# Side-chain edits in a nanobody against sarcosine oxidase subunit gamma

The target is sarcosine oxidase subunit gamma from Alphaproteobacteria, possibly a single domain of it. The binder is a 116-residue nanobody.

Target sequence: MDAPASAGDWRYTAQGGRSEATFWGQGERPMMRLRCPADRRGVILSLPESGLPRPLVTIRTETTTRTLAMQPAGGEMILALGTEDALLDAMALSKGRFAVETQGLPPLIVPSWAEISRVIEDCR

Starting nanobody: EVQLVESGGGLVQPGRSLTLSCAASGFTISNNLMGWYRQAPGKQRELVAAIGSDYTRYADSVKGRFTISRDNAKNSIYLQMNSLRPEDTALYYCAAIDVSENRLYWGQGTQVTVSS

Folding the sequences together gives this model.
């Protein structure tokens, strides 16, 4: 986990019982989202389309590495995590940053903590 | 069975200190992630401090005032809270993340009330 963080910032928004943290890259490009829908059934992770129909994403934190399948939805790739999934907390509590490695996309190294933890707790 | 038991809460005046403790049983805390969270009435729960095997992290609102620590021999973590303010009033929870089992555990919480 020694690679430098990708350029960009997390921004938190909340409206209509929904909340979201988006990592905005250079040129105001959304590079990753964590969302809590209004029904709070799960936390939705979104990434840009990779050009593959069901890419694998590997999330690498200081304490864990998990590989998950994504599916297309509305011009992006998504997956859902249960609201009590410990991967959520491993991302939020990671030492400074965590990595998101998606088939067909460049690796993304993002800062952890405040915005991510806030969305997770909105869903609990 | 995993249990996390918080203690050390109470009523204190602003500017004073408290130490919270979280004792774990059925779960070995060494090399795992632990954290303190708090929830004030009418607010969502927020992360306060975290401790991993070789690092600590703090919410900006508590940096310089709170210190998280771990005692592996007692299978416990602590939160030293100095210079307490009324806005620190909350129910404080200990959490443990067992990443090998993909499990998150919570304690029942200990109340901290800061008022004059």
């Amino acid at each position: 986990m020694d690679a430098p963080a990708s350029a960009g910032d997390w921004r938190y928004t909340a409206q209509g019982g929904r909340s979201e943290a988006t990592f905005w890259g250079q040129g105001e490009r959304p590079m990753m989202r964590l969302r809590c829908p209004a029904d709070r059934r799960g936390v939705i992770l979104s990434l840009p389309e990779s050009g593959l129909p069901r890419p694998l994403v590997t999330i690498r934190t200081e304490t864990t590495t998990r590989t998950l399948a994504m599916q297309p939805a509305g011009g992006e790739m998504i997956l859902a995590l249960g609201t009590e999934d410990a991967l959520l907390d491993a991302m939020a509590l990671s030492k400074g940053r965590f990595a998101v490695e998606t088939q067909g996309l460049p690796p993304l190294i993002v800062p952890s903590w405040a915005e991510i933890s806030r969305v997770i707790e909105d869903c609990r | 069975e995993v249990q996390l038991v918080e203690s050390g809460g109470g009523l204190v005046q602003p500017g004073r200190s408290l130490t919270l403790s979280c004792a774990a049983s059925g779960f070995t805390i060494s090399n795992n992630l632990m954290g303190w969270y708090r929830q004030a009435p009418g607010k969502q729960r927020e992360l306060v401090a975290a401790i991993g095997s070789d690092y600590t992290r703090y919410a900006d609102s508590v940096k310089g005032r709170f210190t998280i620590s771990r005692d592996n021999a007692k299978n416990s973590i602590y939160l030293q809270m100095n210079s307490l303010r009324p806005e620190d009033t909350a129910l404080y929870y200990c959490a443990a993340i067992d990443v090998s089992e993909n499990r998150l555990y919570w304690g029942q919480g200990t109340q901290v009330t800061v008022s004059s």

The target's site spans helical surface around Ala86, Asp89, Leu93 and Glu121, flanked by loops carrying Thr63, Thr64, Ser94, Lys95 and Ser112. Numbering runs sequentially along each chain and follows no antibody scheme. All structures and binding outcomes here are computed, and none is measured.

## Design 1: Y55A/R57K

Problem: How would affinity compare with the starting design's after Y55A/R57K in CDR2?

Solution: Predicted affinity is lower. Originally, binder Tyr55 hydrogen-bonds to the target's Leu93 backbone, and binder Arg57 to its Ser94 backbone and Ser112. The variant cannot be placed reliably, and this pairing cannot separate the edits' effects.

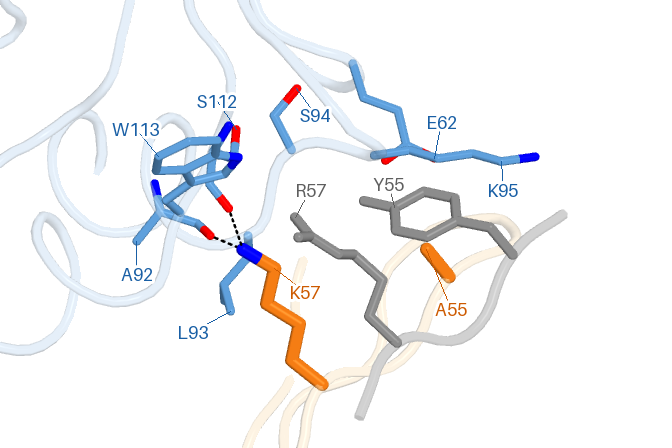
Y55A/R57K, with old side chains gray, new ones orange and target residues, including Leu93, Ser94 and Ser112, blue. These views use one predicted model apiece and draw its polar contacts as dashes; the description keeps to bonds found in a majority of the models.

## Design 2: I97V

Problem: Would I97V in CDR3 make the nanobody bind any differently?

Solution: Yes, it is predicted to bind more strongly and becomes the current lead. Isoleucine rests against target Asp89 and Leu93, whereas valine meets Ala86 and Asp89. Being one carbon smaller may help it fit the helix. Elsewhere, binder Arg57 gains contact with target Lys95, while binder Asn102 loses its hydrogen bond to target Arg66.

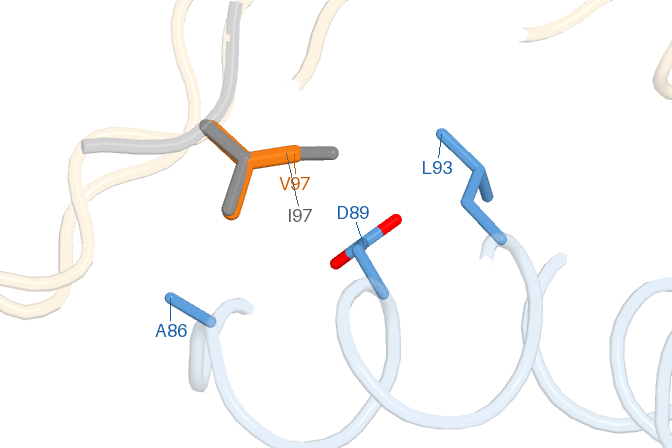
I97V beside target Ala86, Asp89 and Leu93.

## Design 3: Y55F

Problem: In what direction, if any, would Y55F move binding?

Solution: Sharply downward, in the prediction. In the current lead, Tyr55 lies against target Glu62, Ser94 and Lys95 and hydrogen-bonds to the Leu93 backbone. Phenylalanine lacks only the hydroxyl yet yields no dependable complex, suggesting that this bond matters.

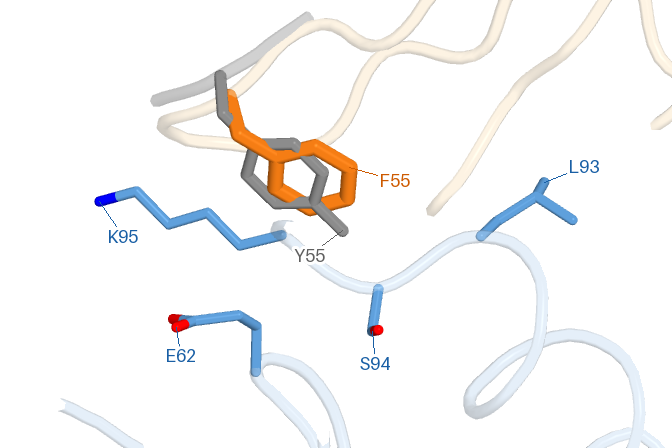
Y55F laid onto the earlier pose, near target Glu62, Leu93 and Lys95.

## Design 4: Y55T

Problem: Would Y55T help or hurt the interaction?

Solution: It is predicted to hurt badly, and the binder's placement becomes uncertain. Threonine has a hydroxyl, but is probably too short to reach the target's Leu93 backbone as tyrosine does.

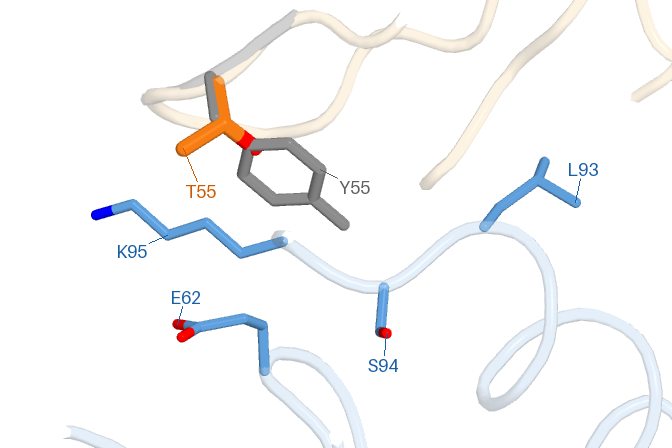
Y55T overlaid on the earlier pose, with target Leu93, Ser94 and Lys95.

## Design 5: S53P/Y55W

Problem: Does S53P/Y55W in CDR2 favor or disfavor binding?

Solution: It strongly disfavors predicted binding, leaving no trustworthy arrangement. Binder Ser53 has no consistent target contact to lose, but tryptophan may be unable to reproduce tyrosine's backbone bond. This design alone cannot assign the blame.

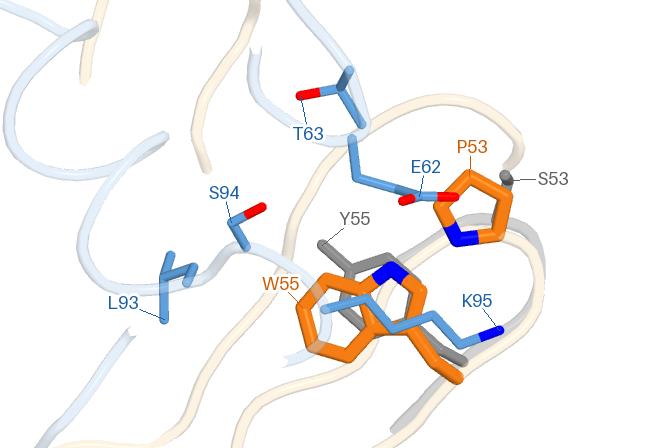
S53P/Y55W near target Glu62, Thr63 and Leu93.

## Design 6: R57V

Problem: Is R57V harmful or helpful?

Solution: Very harmful, by the computation, which cannot settle on a complex. Binder Arg57 hydrogen-bonds to target Ser94 and Ser112 and leans on Lys95, Gly96 and Trp113. Valine's short, nonpolar side chain cannot make those bonds, a likely reason for the drop.

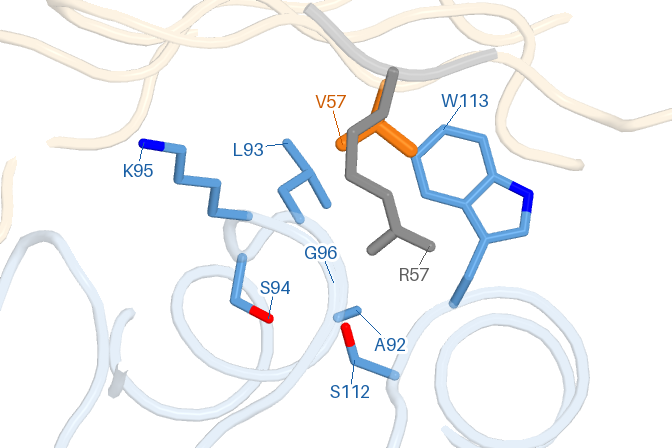
R57V placed on the earlier pose, among target Ser94, Ser112 and Trp113.

## Design 7: Y55G

Problem: Imagine the current lead changed only by Y55G. How would its affinity compare?

Solution: Expected affinity is far lower, with no reliable docking. Glycine removes both the ring that meets the target's loops and the hydroxyl, and may also loosen CDR2.

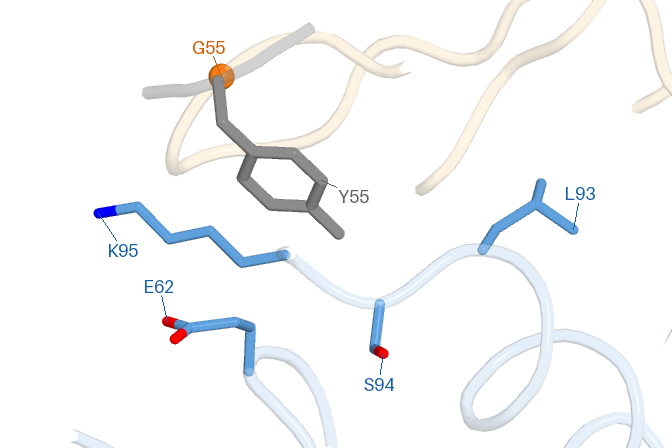
Y55G superimposed on the earlier pose, beside target Glu62, Ser94 and Lys95.

## Design 8: V99Q

Problem: Would V99Q in CDR3 change how the nanobody binds?

Solution: Yes, modelled binding is weaker. Valine touches target Thr64, whereas glutamine shifts to Thr63. Binder Asn102 regains its bond to target Arg66, but binder Arg57 loses contact with target Lys95. These exchanges do not clearly explain the decline.

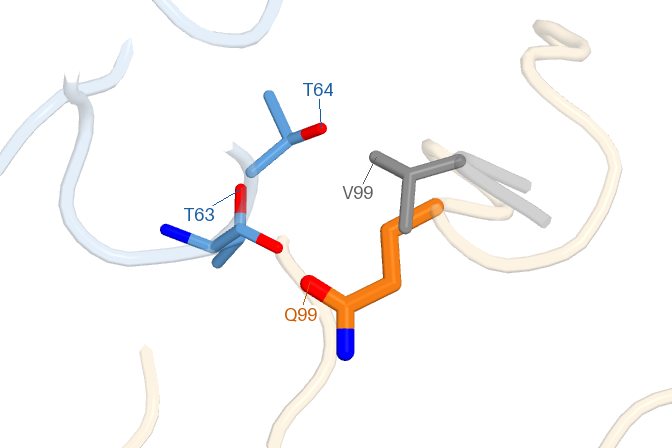
V99Q next to target Thr63 and Thr64.

## Design 9: Y55Q

Problem: Which way, if any, would Y55Q shift binding?

Solution: Predicted binding falls steeply, and the complex is unresolved. Glutamine can donate a hydrogen bond, but its flexible chain probably cannot replace a flat ring against target Ser94 and Lys95.

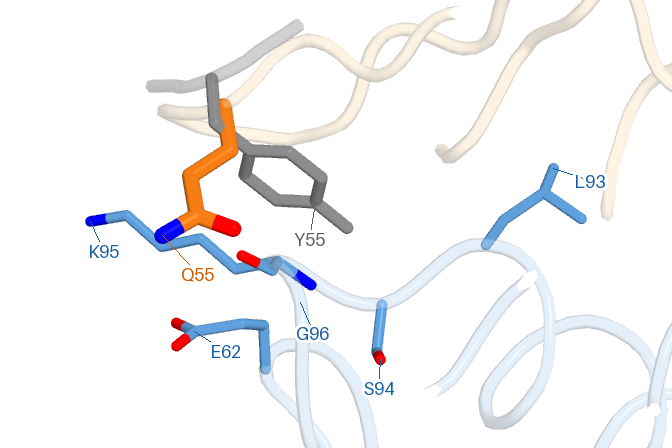
Y55Q laid over the earlier pose, with target Leu93, Ser94 and Lys95.

## Design 10: S53P

Problem: Would S53P alone help or hurt?

Solution: It helps predicted binding and joins I97V in the current lead. Proline settles against target Thr63, where serine has no lasting contact, and may stiffen CDR2. Binder Asn102 recovers its bond to target Arg66, although binder Leu33 leaves target Thr63 and binder Asp54 loses its salt bridge to target Lys95. Tryptophan now looks responsible for Design 5's loss.

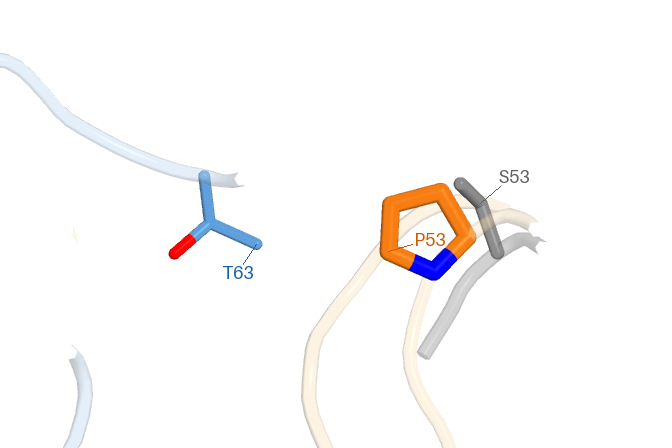
S53P beside target Thr63.

## Design 11: R57K/V99D

Problem: Does R57K/V99D favor or disfavor binding?

Solution: It favors computed binding, and both edits enter the current lead. Lysine keeps arginine's hydrogen bonds to the target's Ala92, Ser94 and Ser112 backbones and Ser112 side chain, while resting on Leu93 instead of Lys95. Binder Asp99 turns a simple contact with target Thr64 into a hydrogen bond, and binder Trp106 gains one to target Glu84. Either edit could account for the gain.

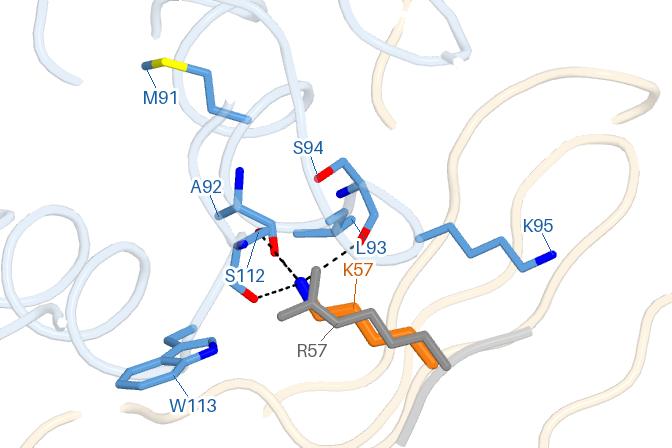
R57K among target Ala92, Leu93, Ser94 and Ser112.

## Design 12: L104E

Problem: Is L104E in CDR3 harmful or helpful?

Solution: It is predicted to be very harmful, with no credible placement. Leucine sits against target Asp89, so glutamate would plausibly bring like charges together.

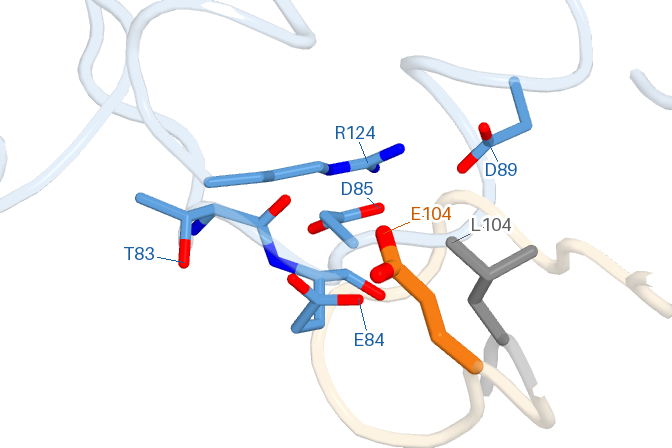
L104E set onto the earlier pose, near target Glu84, Asp85 and Asp89.

## Design 13: Y55W/D98I

Problem: How would affinity with Y55W/D98I compare with the current lead's?

Solution: Computed affinity is far lower, and the geometry is uncertain. Binder Asp98 in CDR3 only grazes target Ala86. Losing Tyr55 and its backbone bond is the likelier cause, though neither edit is isolated.

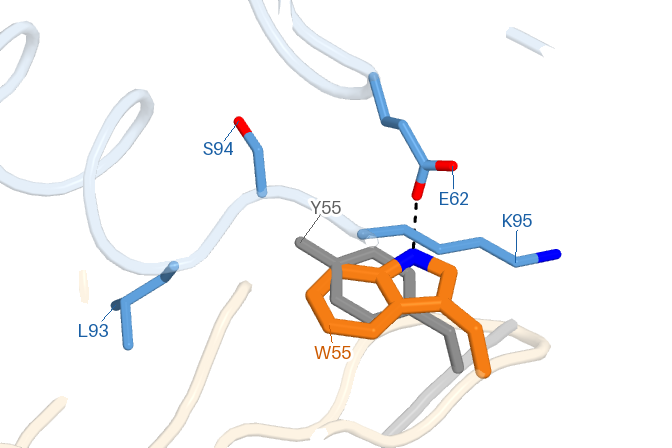
Y55W near target Glu62, Leu93 and Lys95.

## Design 14: A50L/R103M

Problem: Would A50L/R103M leave binding any different?

Solution: Yes, it is expected to be much weaker, with no convincing complex. Binder Ala50 in CDR2 contacts target Leu93, while binder Arg103 in CDR3 merely brushes target Glu84 and Ala86. The larger leucine may crowd the interface, but removing a positive charge near an acidic patch could also contribute.

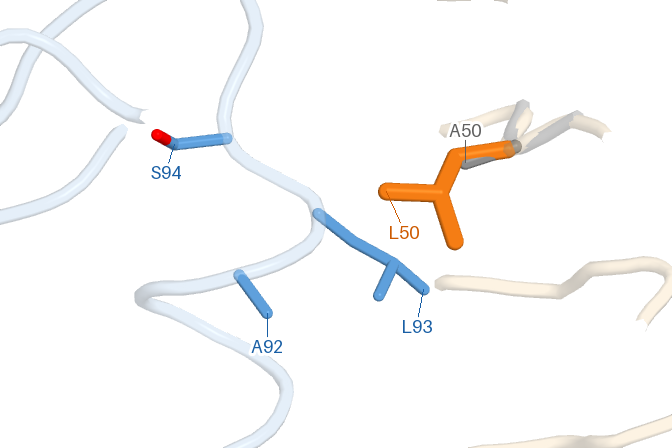
A50L overlaid on the earlier pose, beside target Ala92, Leu93 and Ser94.

## Design 15: K57R

Problem: In what direction, if any, would K57R move binding?

Solution: Far downward, according to the prediction. Arginine keeps the bonds to target Ser94 and Ser112, but loses the Ala92 backbone bond and touches Lys95 instead of Leu93. Lysine's compact tip may fit better, and R57K probably drives Design 11's gain. Arginine does reach target Ala92 in Design 10, however, so the contacts only partly explain this drop.

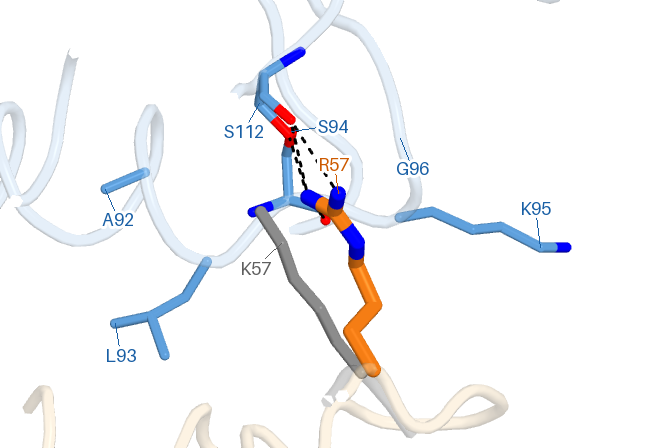
K57R with target Ala92, Ser94, Lys95 and Ser112.

## Design 16: D99E

Problem: Would D99E help or hurt the interaction?

Solution: Neither, really: predicted binding is about the same, and the current lead keeps Asp99. Both acids hydrogen-bond to target Thor64, suggesting room for either length. Binder Gln44 gains a bond to the target's Arg118 backbone without evident benefit.

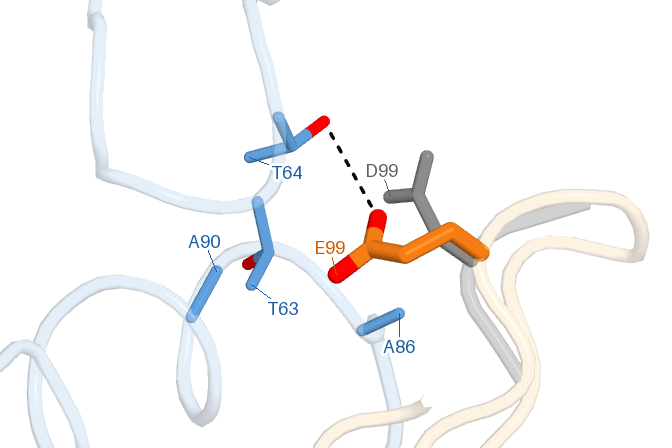
D99E beside target Thr63 and Thr64.

## Design 17: Y55Q

Problem: With Pro53, Lys57 and Asp99 now in the binder, does Y55Q favor or disfavor binding?

Solution: It again strongly disfavors modelled binding and leaves the placement unclear. Tyrosine still bonds to the target's Leu93 backbone in the current lead, and the intervening edits apparently cannot compensate for its removal.

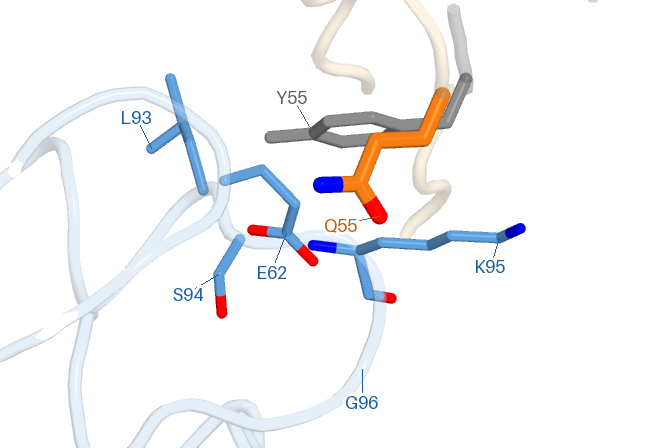
Y55Q mapped onto the earlier pose, near target Glu62, Leu93 and Lys95.

## Design 18: V97W

Problem: Is V97W harmful or helpful?

Solution: Severely harmful, in the prediction, with no dependable structure. Valine fits against target Ala86 and Asp89. Since even isoleucine fares worse here, tryptophan probably overfills the space.

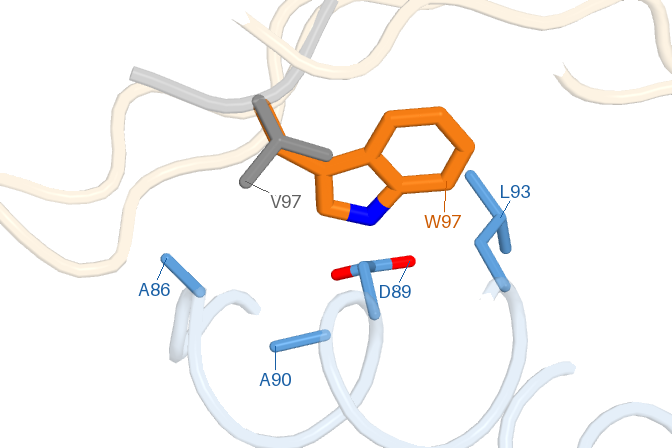
V97W laid onto the earlier pose, among target Ala86, Asp89, Ala90 and Leu93.

## The design with S53P/R57K/I97V/V99D

Design 11 is the best overall. Its predicted binding is far better than the starting design's, and its interface is modelled with confidence.

Final nanobody: EVQLVESGGGLVQPGRSLTLSCAASGFTISNNLMGWYRQAPGKQRELVAAIGPDYTKYADSVKGRFTISRDNAKNSIYLQMNSLRPEDTALYYCAAVDDSENRLYWGQGTQVTVSS

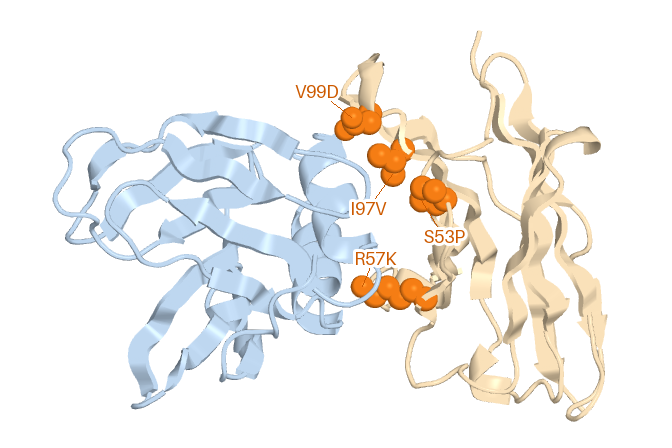
The final complex, with the target pale blue, the binder pale orange and the S53P/R57K/I97V/V99D side chains as orange spheres.

## What this target wants from a binder

The predictions favor surrounding target Leu93 with nonpolar side chains, here binder Leu33, Leu47 and Ala50, while hydrogen-bonding to the nearby backbone. Binder position 55 calls for tyrosine, apparently for both ring and hydroxyl. Position 57 suits a long hydrogen-bond donor, with lysine preferred in the final setting.

They also favor binder Val97 and Leu104 against the helix, and Pro53 beside target Thr63. Either acid serves at binder position 99, though neither is shown to beat valine. Binder Asn102 bonds to target Arg66, Asp85 and Ala86, and framework residues Tyr37, Gln44, Arg45 and Trp106 add polar contacts, all untested by edits.

The predictions argue against replacing the binder's Tyr55, or placing valine at 57, a bulky ring at 97, glutamine at 99 or a negative charge at 104.